The starting design is a 74-residue minibinder that lays its first strand alongside a strand of its target, an acyl-CoA thioester hydrolase from Sphingomonadales.

Target sequence: MTLPDGFRFATELRVRFSEVDTQQVVFNPNYLIYADIALTEYLRAIGQPVTDPMSGDTANMYAVRSEVDFRASARFDDVLTLATRTERIGRSSFTVLIAMLRDAERIADVRMVYVNADPVARKGVPLPPRFVDQILAYETTPPERG

Starting binder sequence: GIFYSYRAKKGDEEEELEIVRKDGKLFIVLTEKDGDKKTTKRKEVTEKELDEFLIKHGKNPAELVAAIKKLLNS

Here is the predicted structure of the unmutated complex.
Amino acid sequence: MTLPDGFRFATELRVRFSEVDTQQVVFNPNYLIYADIALTEYLRAIGQPVTDPMSGDTANMYAVRSEVDFRASARFDDVLTLATRTERIGRSSFTVLIAMLRDAERIADVRMVYVNADPVARKGVPLPPRFVDQILAYETTPPERG
Amino acid sequence: GIFYSYRAKKGDEEEELEIVRKDGKLFIVLTEKDGDKKTTKRKEVTEKELDEFLIKHGKNPAELVAAIKKLLNS
């Protein structure tokens, strides 16, 4: 399977019966679940496995924006390839792009913006330098900065 | 504070969910478009209610969007 230009990482999943409506089409919110699955495996690949969601470099990263652009609907028993990359790194935030493919056709894009936050002050704080370094070392297409 | 927004688009169909502050008050706002038709639903929330909601759901965007929609449609 050839990934779209700019993507090094992908993972796969098969659409299950509980994820579709009576017409065997995936409920729209389930695409965000797929994005979360993809992000979790992507983080593992760059050296940030989430073995305890309450600790580690990603423990206080919160989604602040989700954008979903559909080209087609996924159906029961489809195998989706979830190509994932970091598109942008800011001071306190990073943006992940997940391109969702069925048989090499791009059926959806999900963009997620995450912020590293101080749980007490409830404000953004700088991304951990180790986390940024791991993204930069992994990505062959450099994320936008700033 | 930290807020959340969400947009999904398929052809002429679009939905957008935002948390906005206006005149010192907080609102959750859902806008849905289907061609020429547009609907808006909103609900005022307190800072405490929003904080508790975001703590419970904020690491899981799919859960967050679903919970907000349930809140607005109840």

All structures and binding changes here are computed, and none is confirmed by measurement. Binder Ser5, Arg7 and Lys9 form backbone hydrogen bonds along target Val64 to Phe70. A binder loop meets target Tyr62 and Ala63, and the following helix rests against target Leu32, Ile33 and Met112. Each trial alters the current lead, the best design so far.

True or false: the Phe3→Ile variant and the starting design are predicted to bind about equally? False; the variant does better in the model and becomes the current lead. Either side chain only grazes target Val64, so local contacts do not explain the gain. Elsewhere, binder Pro61 reaches target Tyr114, and binder Lys10 loses a hydrogen bond to target Ser73.

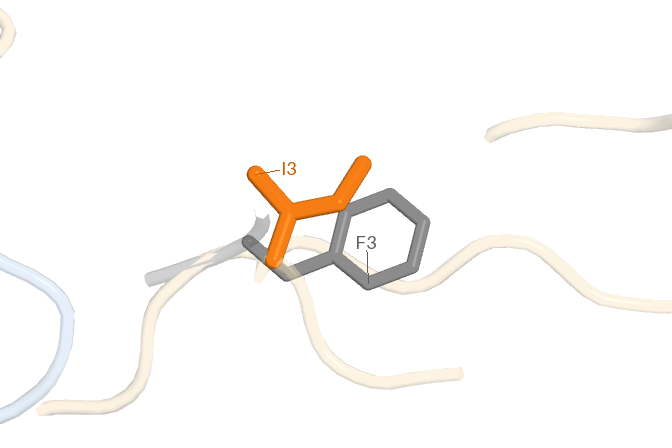
Phe3→Ile, with the old side chain gray and the new one orange; target residues, blue in close-ups, are too distant to appear here. The close-ups each come from a single predicted structure, whose polar contacts are dashed; some don't hold up in repeat predictions, and the text doesn't count them.

If Lys10→Arg, Phe53→Leu and Gly58→Gln were the only differences, would predicted binding remain the same? No, it increases, and all three are kept. Arg10 still lies against target Phe70 and adds a hydrogen bond to target Asn28. In the loop, Gln58 trades glycine's backbone bond to target Ala63 for packing against target Tyr62. Helix position 53 makes no lasting contact either way. The new contacts may help, but no mutation can be credited alone.

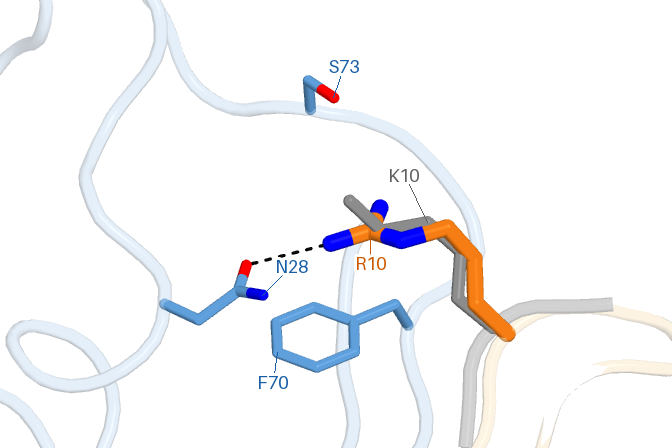
Lys10→Arg with target Asn28, Phe70 and Ser73.

Do Ala8→Leu, Lys59→Ile and Ala62→Val together improve binding, or are they a liability? They are predicted to be a serious liability. Leu8 and Val62 add packing, but Ile59 gives up the lysine's contact with target Tyr62 and its hydrogen bonds to the backbone of target Thr58, Ala59 and Met61. Losing this loop anchor plausibly outweighs the additions.

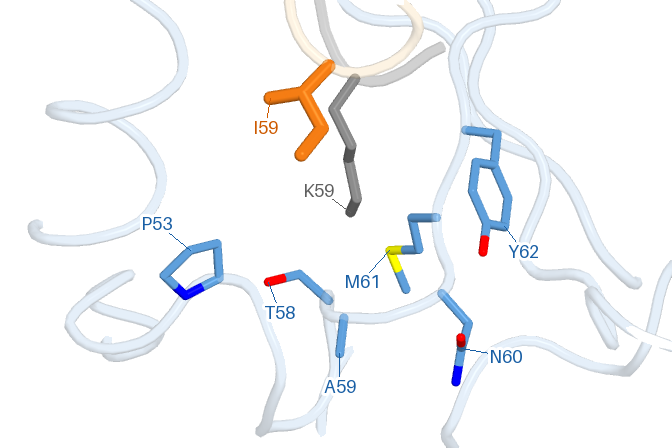
Lys59→Ile with target Thr58, Ala59, Met61 and Tyr62.

If Tyr4→Ala were made, would binding suffer? Yes, predicted binding falls sharply. This first-strand tyrosine lies across target Ala63, Val64 and Arg65 and hydrogen-bonds to target Ser66. Alanine reaches only Val64, which suggests that the broad ring and its polar tip supply much of the grip here.

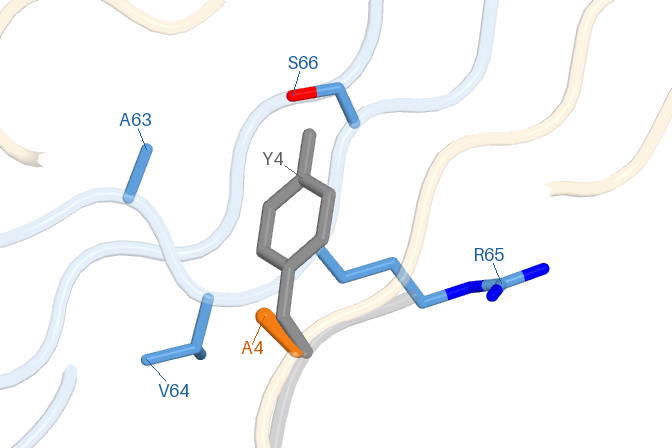
Tyr4→Ala with target Ala63 through Ser66.

True or false: a variant with Arg7→Lys, Gln58→Tyr and Pro61→Ala should roughly match the current lead? False; it is predicted to bind worse. Lys7 preserves the strand pairing but loses the salt bridges to target Glu67 and Asp69, so positive charge alone may not replace arginine's longer, forked side chain. Tyr58 stays against target Tyr62, while Ala61 exchanges packing on target Met112 for a hydrogen bond to target Asp36, which could also matter.

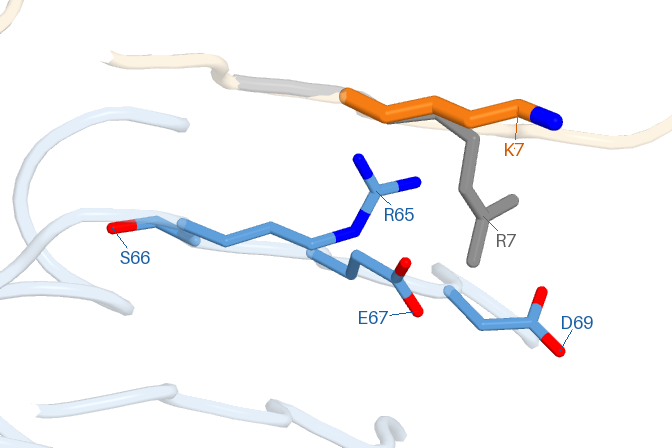
Arg7→Lys with target Arg65, Ser66, Glu67 and Asp69.

With Tyr6→Thr, Arg7→Leu and Gln58→Lys, would binding stay the same? No, it is expected to drop steeply. The small Thr6 loses the ring's contact with target Leu32, and uncharged Leu7 cannot form salt bridges with target Glu67 and Asp69. Lys58 adds a hydrogen bond to target Tyr62, apparently too little to compensate.

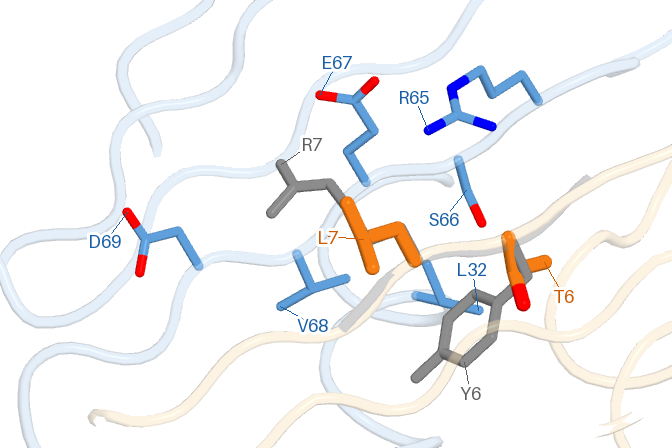
Tyr6→Thr and Arg7→Leu with target Leu32, Ser66, Glu67 and Asp69.

Does Glu16→Lys help or hinder binding? Neither; the prediction is about the same, and the current lead stays. Reversing this charge on the binder's second strand removes a salt bridge to target Arg65, and lysine finds no stable partner. That bridge therefore seems dispensable.

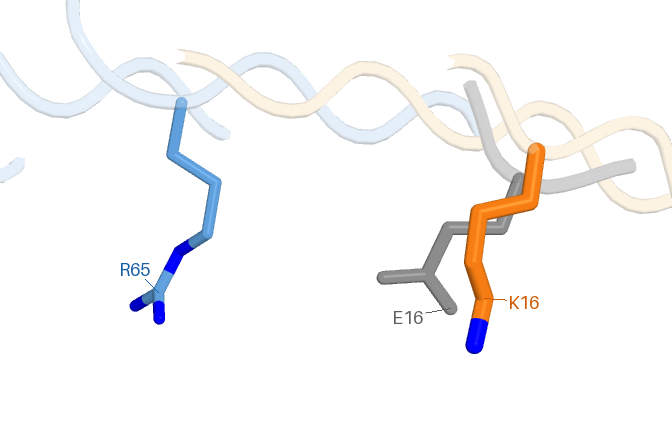
Glu16→Lys with target Arg65.

Would binding suffer from Ser5→Arg, Arg10→Lys and Glu32→Asp? No, it holds roughly steady in the model, and the mutations are not kept. Arg5 retains the backbone pairing but brings a like charge near target Arg65. Lys10 stays on target Phe70 and hydrogen-bonds to target Ser73 instead of Asn28, while position 32 remains off the interface. Binder Gln58 gains a backbone bond to target Ala63, so gains and losses may cancel.

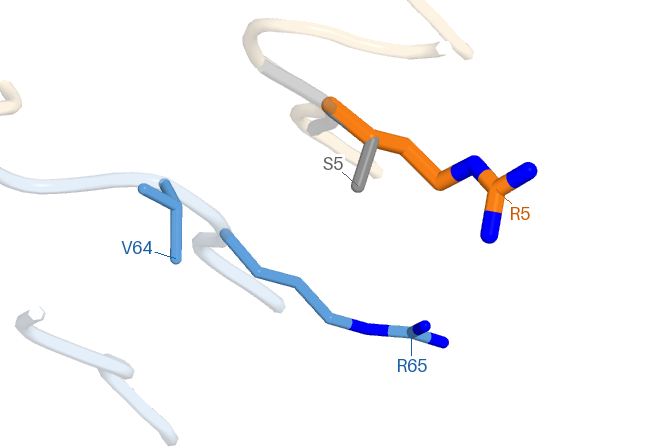
Ser5→Arg with target Val64 and Arg65.

True or false: Ser5→Asp, Tyr6→Val and Lys9→Tyr leave predicted binding about unchanged? False; it becomes far worse. Asp5 forms a salt bridge with target Arg65, and Tyr9 adds packing against target Glu67. However, Val6 touches target Phe27 in place of Leu32, and binder Tyr4 loses its hold on target Arg65 and Ser66. The original tyrosine contacts may be worth more than the new ones.

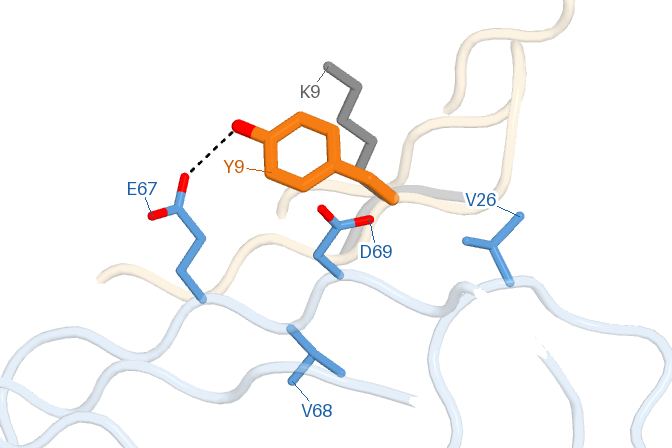
Lys9→Tyr with target Val26, Glu67, Val68 and Asp69.

If only Tyr4→Lys, Tyr6→Asp and Lys9→Arg were introduced, would binding remain the same? No, it is predicted to decrease. Lys4 keeps only the contact with target Val64, and Asp6 hydrogen-bonds to target Ser66 but leaves the hydrophobic target Leu32. Arg9 gains a salt bridge to target Asp69, which may soften the loss of both rings.

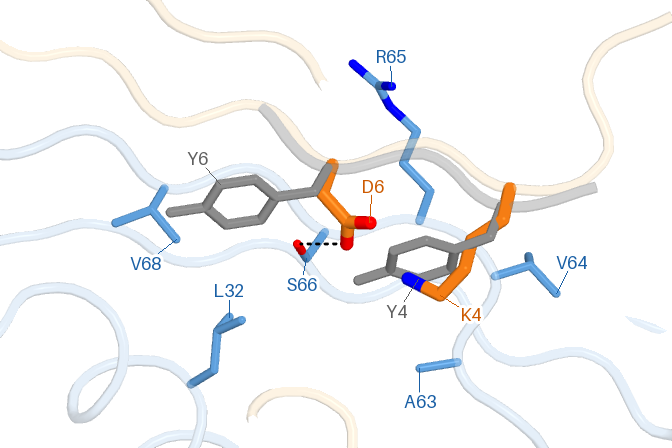
Tyr4→Lys and Tyr6→Asp with target Leu32 and Ala63 through Ser66.

Are Glu14→Val, Val45→Ile and Ala62→Phe an improvement or a liability? They improve predicted binding, and all three join the current lead. On the second helix, Ala62 touches target Ile33, whereas Phe62 also covers target Pro29, a nonpolar patch suited to a ring. Binder Gln58 and Pro61 engage target Ala63, and binder Val65 meets target Leu32. Positions 14 and 45 make no lasting target contact, so Phe62 is the likeliest contributor, though it is not tested alone.

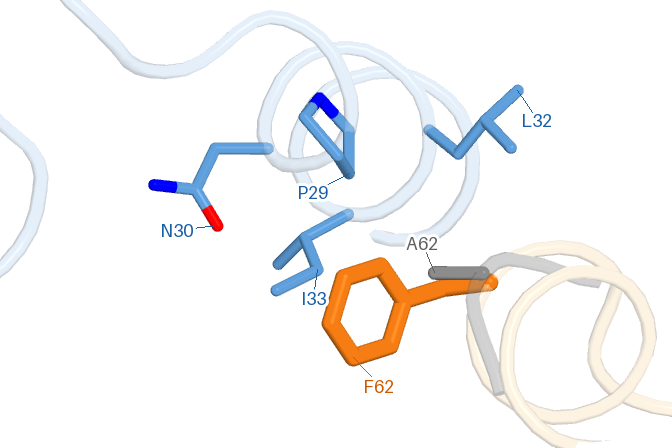
Ala62→Phe with target Pro29, Asn30, Leu32 and Ile33.

If Arg7→Tyr, Leu50→Asp and Gln58→Ile were made, would binding suffer? Yes, severely, according to the prediction. Tyr7 loses the salt bridges to target Glu67 and Asp69, and Ile58 loses the hydrogen bonds to target Ala63. Position 50 is off the interface, but a charge there might disturb the first helix, where binder Asp51 loses its bridge to target Arg122.

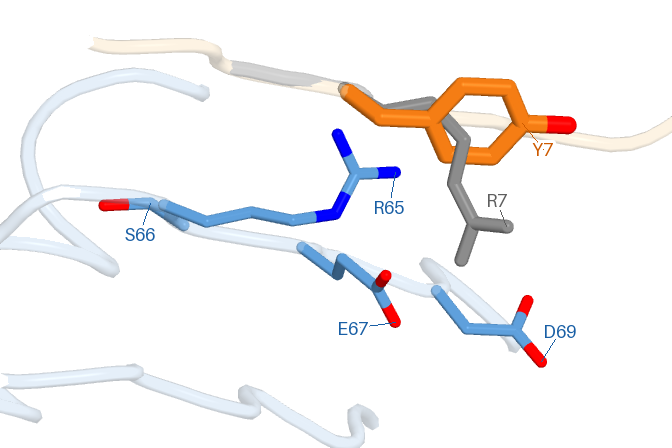
Arg7→Tyr with target Arg65, Ser66, Glu67 and Asp69.

True or false: the Pro61→Ile variant should do about as well as the current lead? False; its computed binding is worse. Isoleucine keeps proline's contacts with target Ala63 and Met112 and adds target Leu32, so local packing does not explain the decline. Proline's rigidity may suit the start of this helix, and binder Arg7 also loses its bridge to target Asp69.

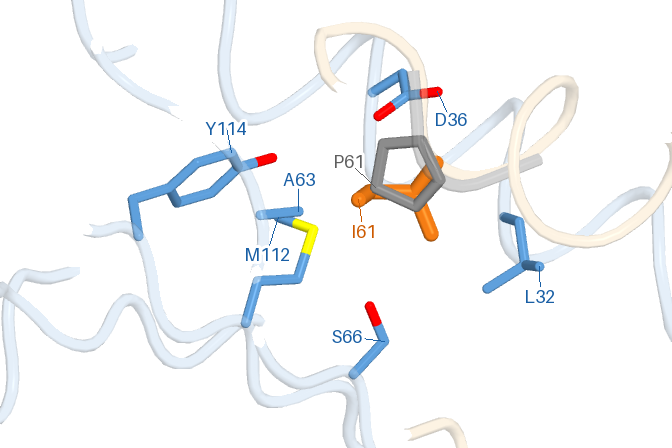
Pro61→Ile with target Leu32, Ala63 and Met112.

With Tyr4→Asp as the sole difference, would binding be unchanged? No, a large decrease is predicted. Like alanine, the short, charged aspartate touches only target Val64, again suggesting that this site needs tyrosine's reach and flat surface. Binder Gln58 also loses its hydrogen bonds to target Ala63.

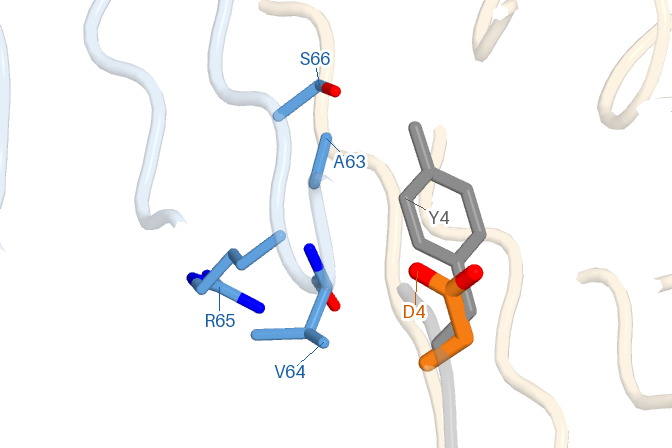
Tyr4→Asp with target Ala63 through Ser66.

Does Gln58→Leu strengthen or weaken predicted binding? It weakens it greatly. Leucine still rests against target Tyr62 but, like isoleucine, loses the hydrogen bonds to target Ala63, and binder Pro61 slips off that residue too. Glutamine's polar amide probably helps seat the loop in a way that a similarly sized hydrocarbon cannot.

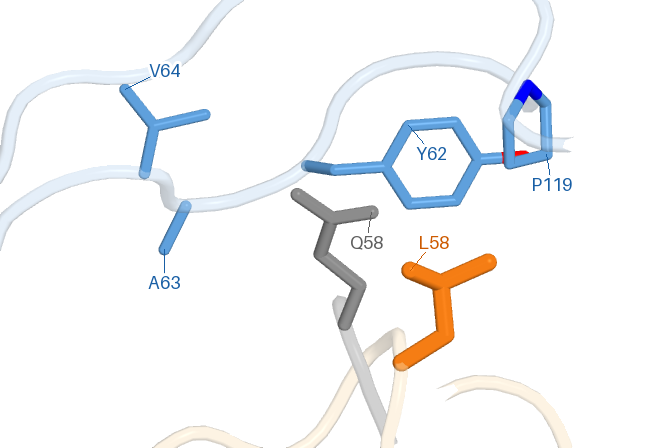
Gln58→Leu with target Tyr62, Ala63, Val64 and Pro119.

Would Lys9→Pro, Lys59→Arg and Phe62→Arg harm binding? Yes, the prediction is far worse, though the variant's placement is too uncertain to assign contacts. Proline lacks the backbone NH that Lys9 can offer when pairing with target Val68 and Phe70. Arg62 would bring charge to the nonpolar target Pro29 and Ile33, and Arg59 might fit differently against target Tyr62. These explanations remain conjecture.

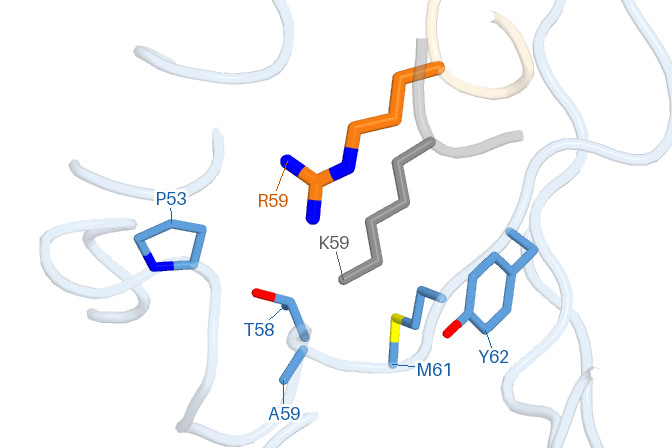
Lys59→Arg, overlaid on the current lead's pose, with target Thr58, Ala59, Met61 and Tyr62.

The best design overall carries Phe3→Ile, Lys10→Arg, Glu14→Val, Val45→Ile, Phe53→Leu, Gly58→Gln and Ala62→Phe. It is predicted to bind far better than the starting design, with a confidently modelled interface.

Final binder sequence: GIIYSYRAKRGDEVEELEIVRKDGKLFIVLTEKDGDKKTTKRKEITEKELDELLIKHQKNPFELVAAIKKLLNS

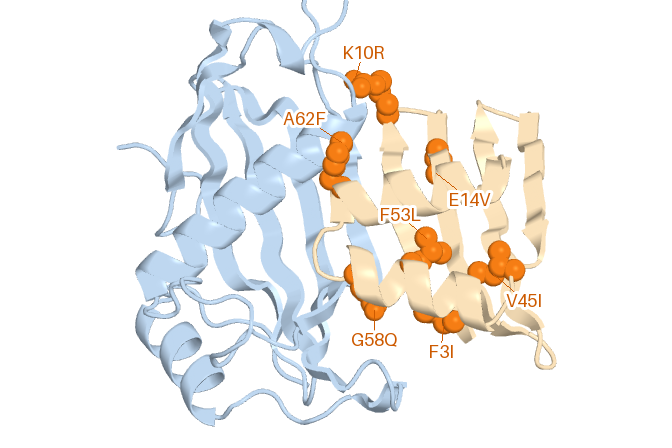
The final complex, with the target pale blue, the binder pale orange and side chains that differ from the start as orange spheres.

For this target, the predictions favor a binder strand that pairs with target Val64 to Phe70 through positions 5, 7 and 9. On that strand, the clearest preference is tyrosine at position 4, spanning target Ala63 to Ser66. Combined mutations also point to tyrosine at 6, against target Leu32, and arginine at 7, bridging target Glu67 and Asp69. Either arginine or lysine at 10 can lie against target Phe70.

Beyond the strand, the predictions favor glutamine at binder position 58 for hydrogen bonding to target Ala63, and proline at 61 against target Met112. With less direct support, they favor lysine at 59 for reaching the target backbone and phenylalanine at 62 over target Pro29 and Ile33. They argue against small or charged replacements for the binder's interface tyrosines, substitutes for Arg7, hydrophobic residues at 58 or 59 and, more tentatively, proline in the pairing strand or charge at 62. Extra packing or a new salt bridge elsewhere is not predicted to repay the loss of these central contacts.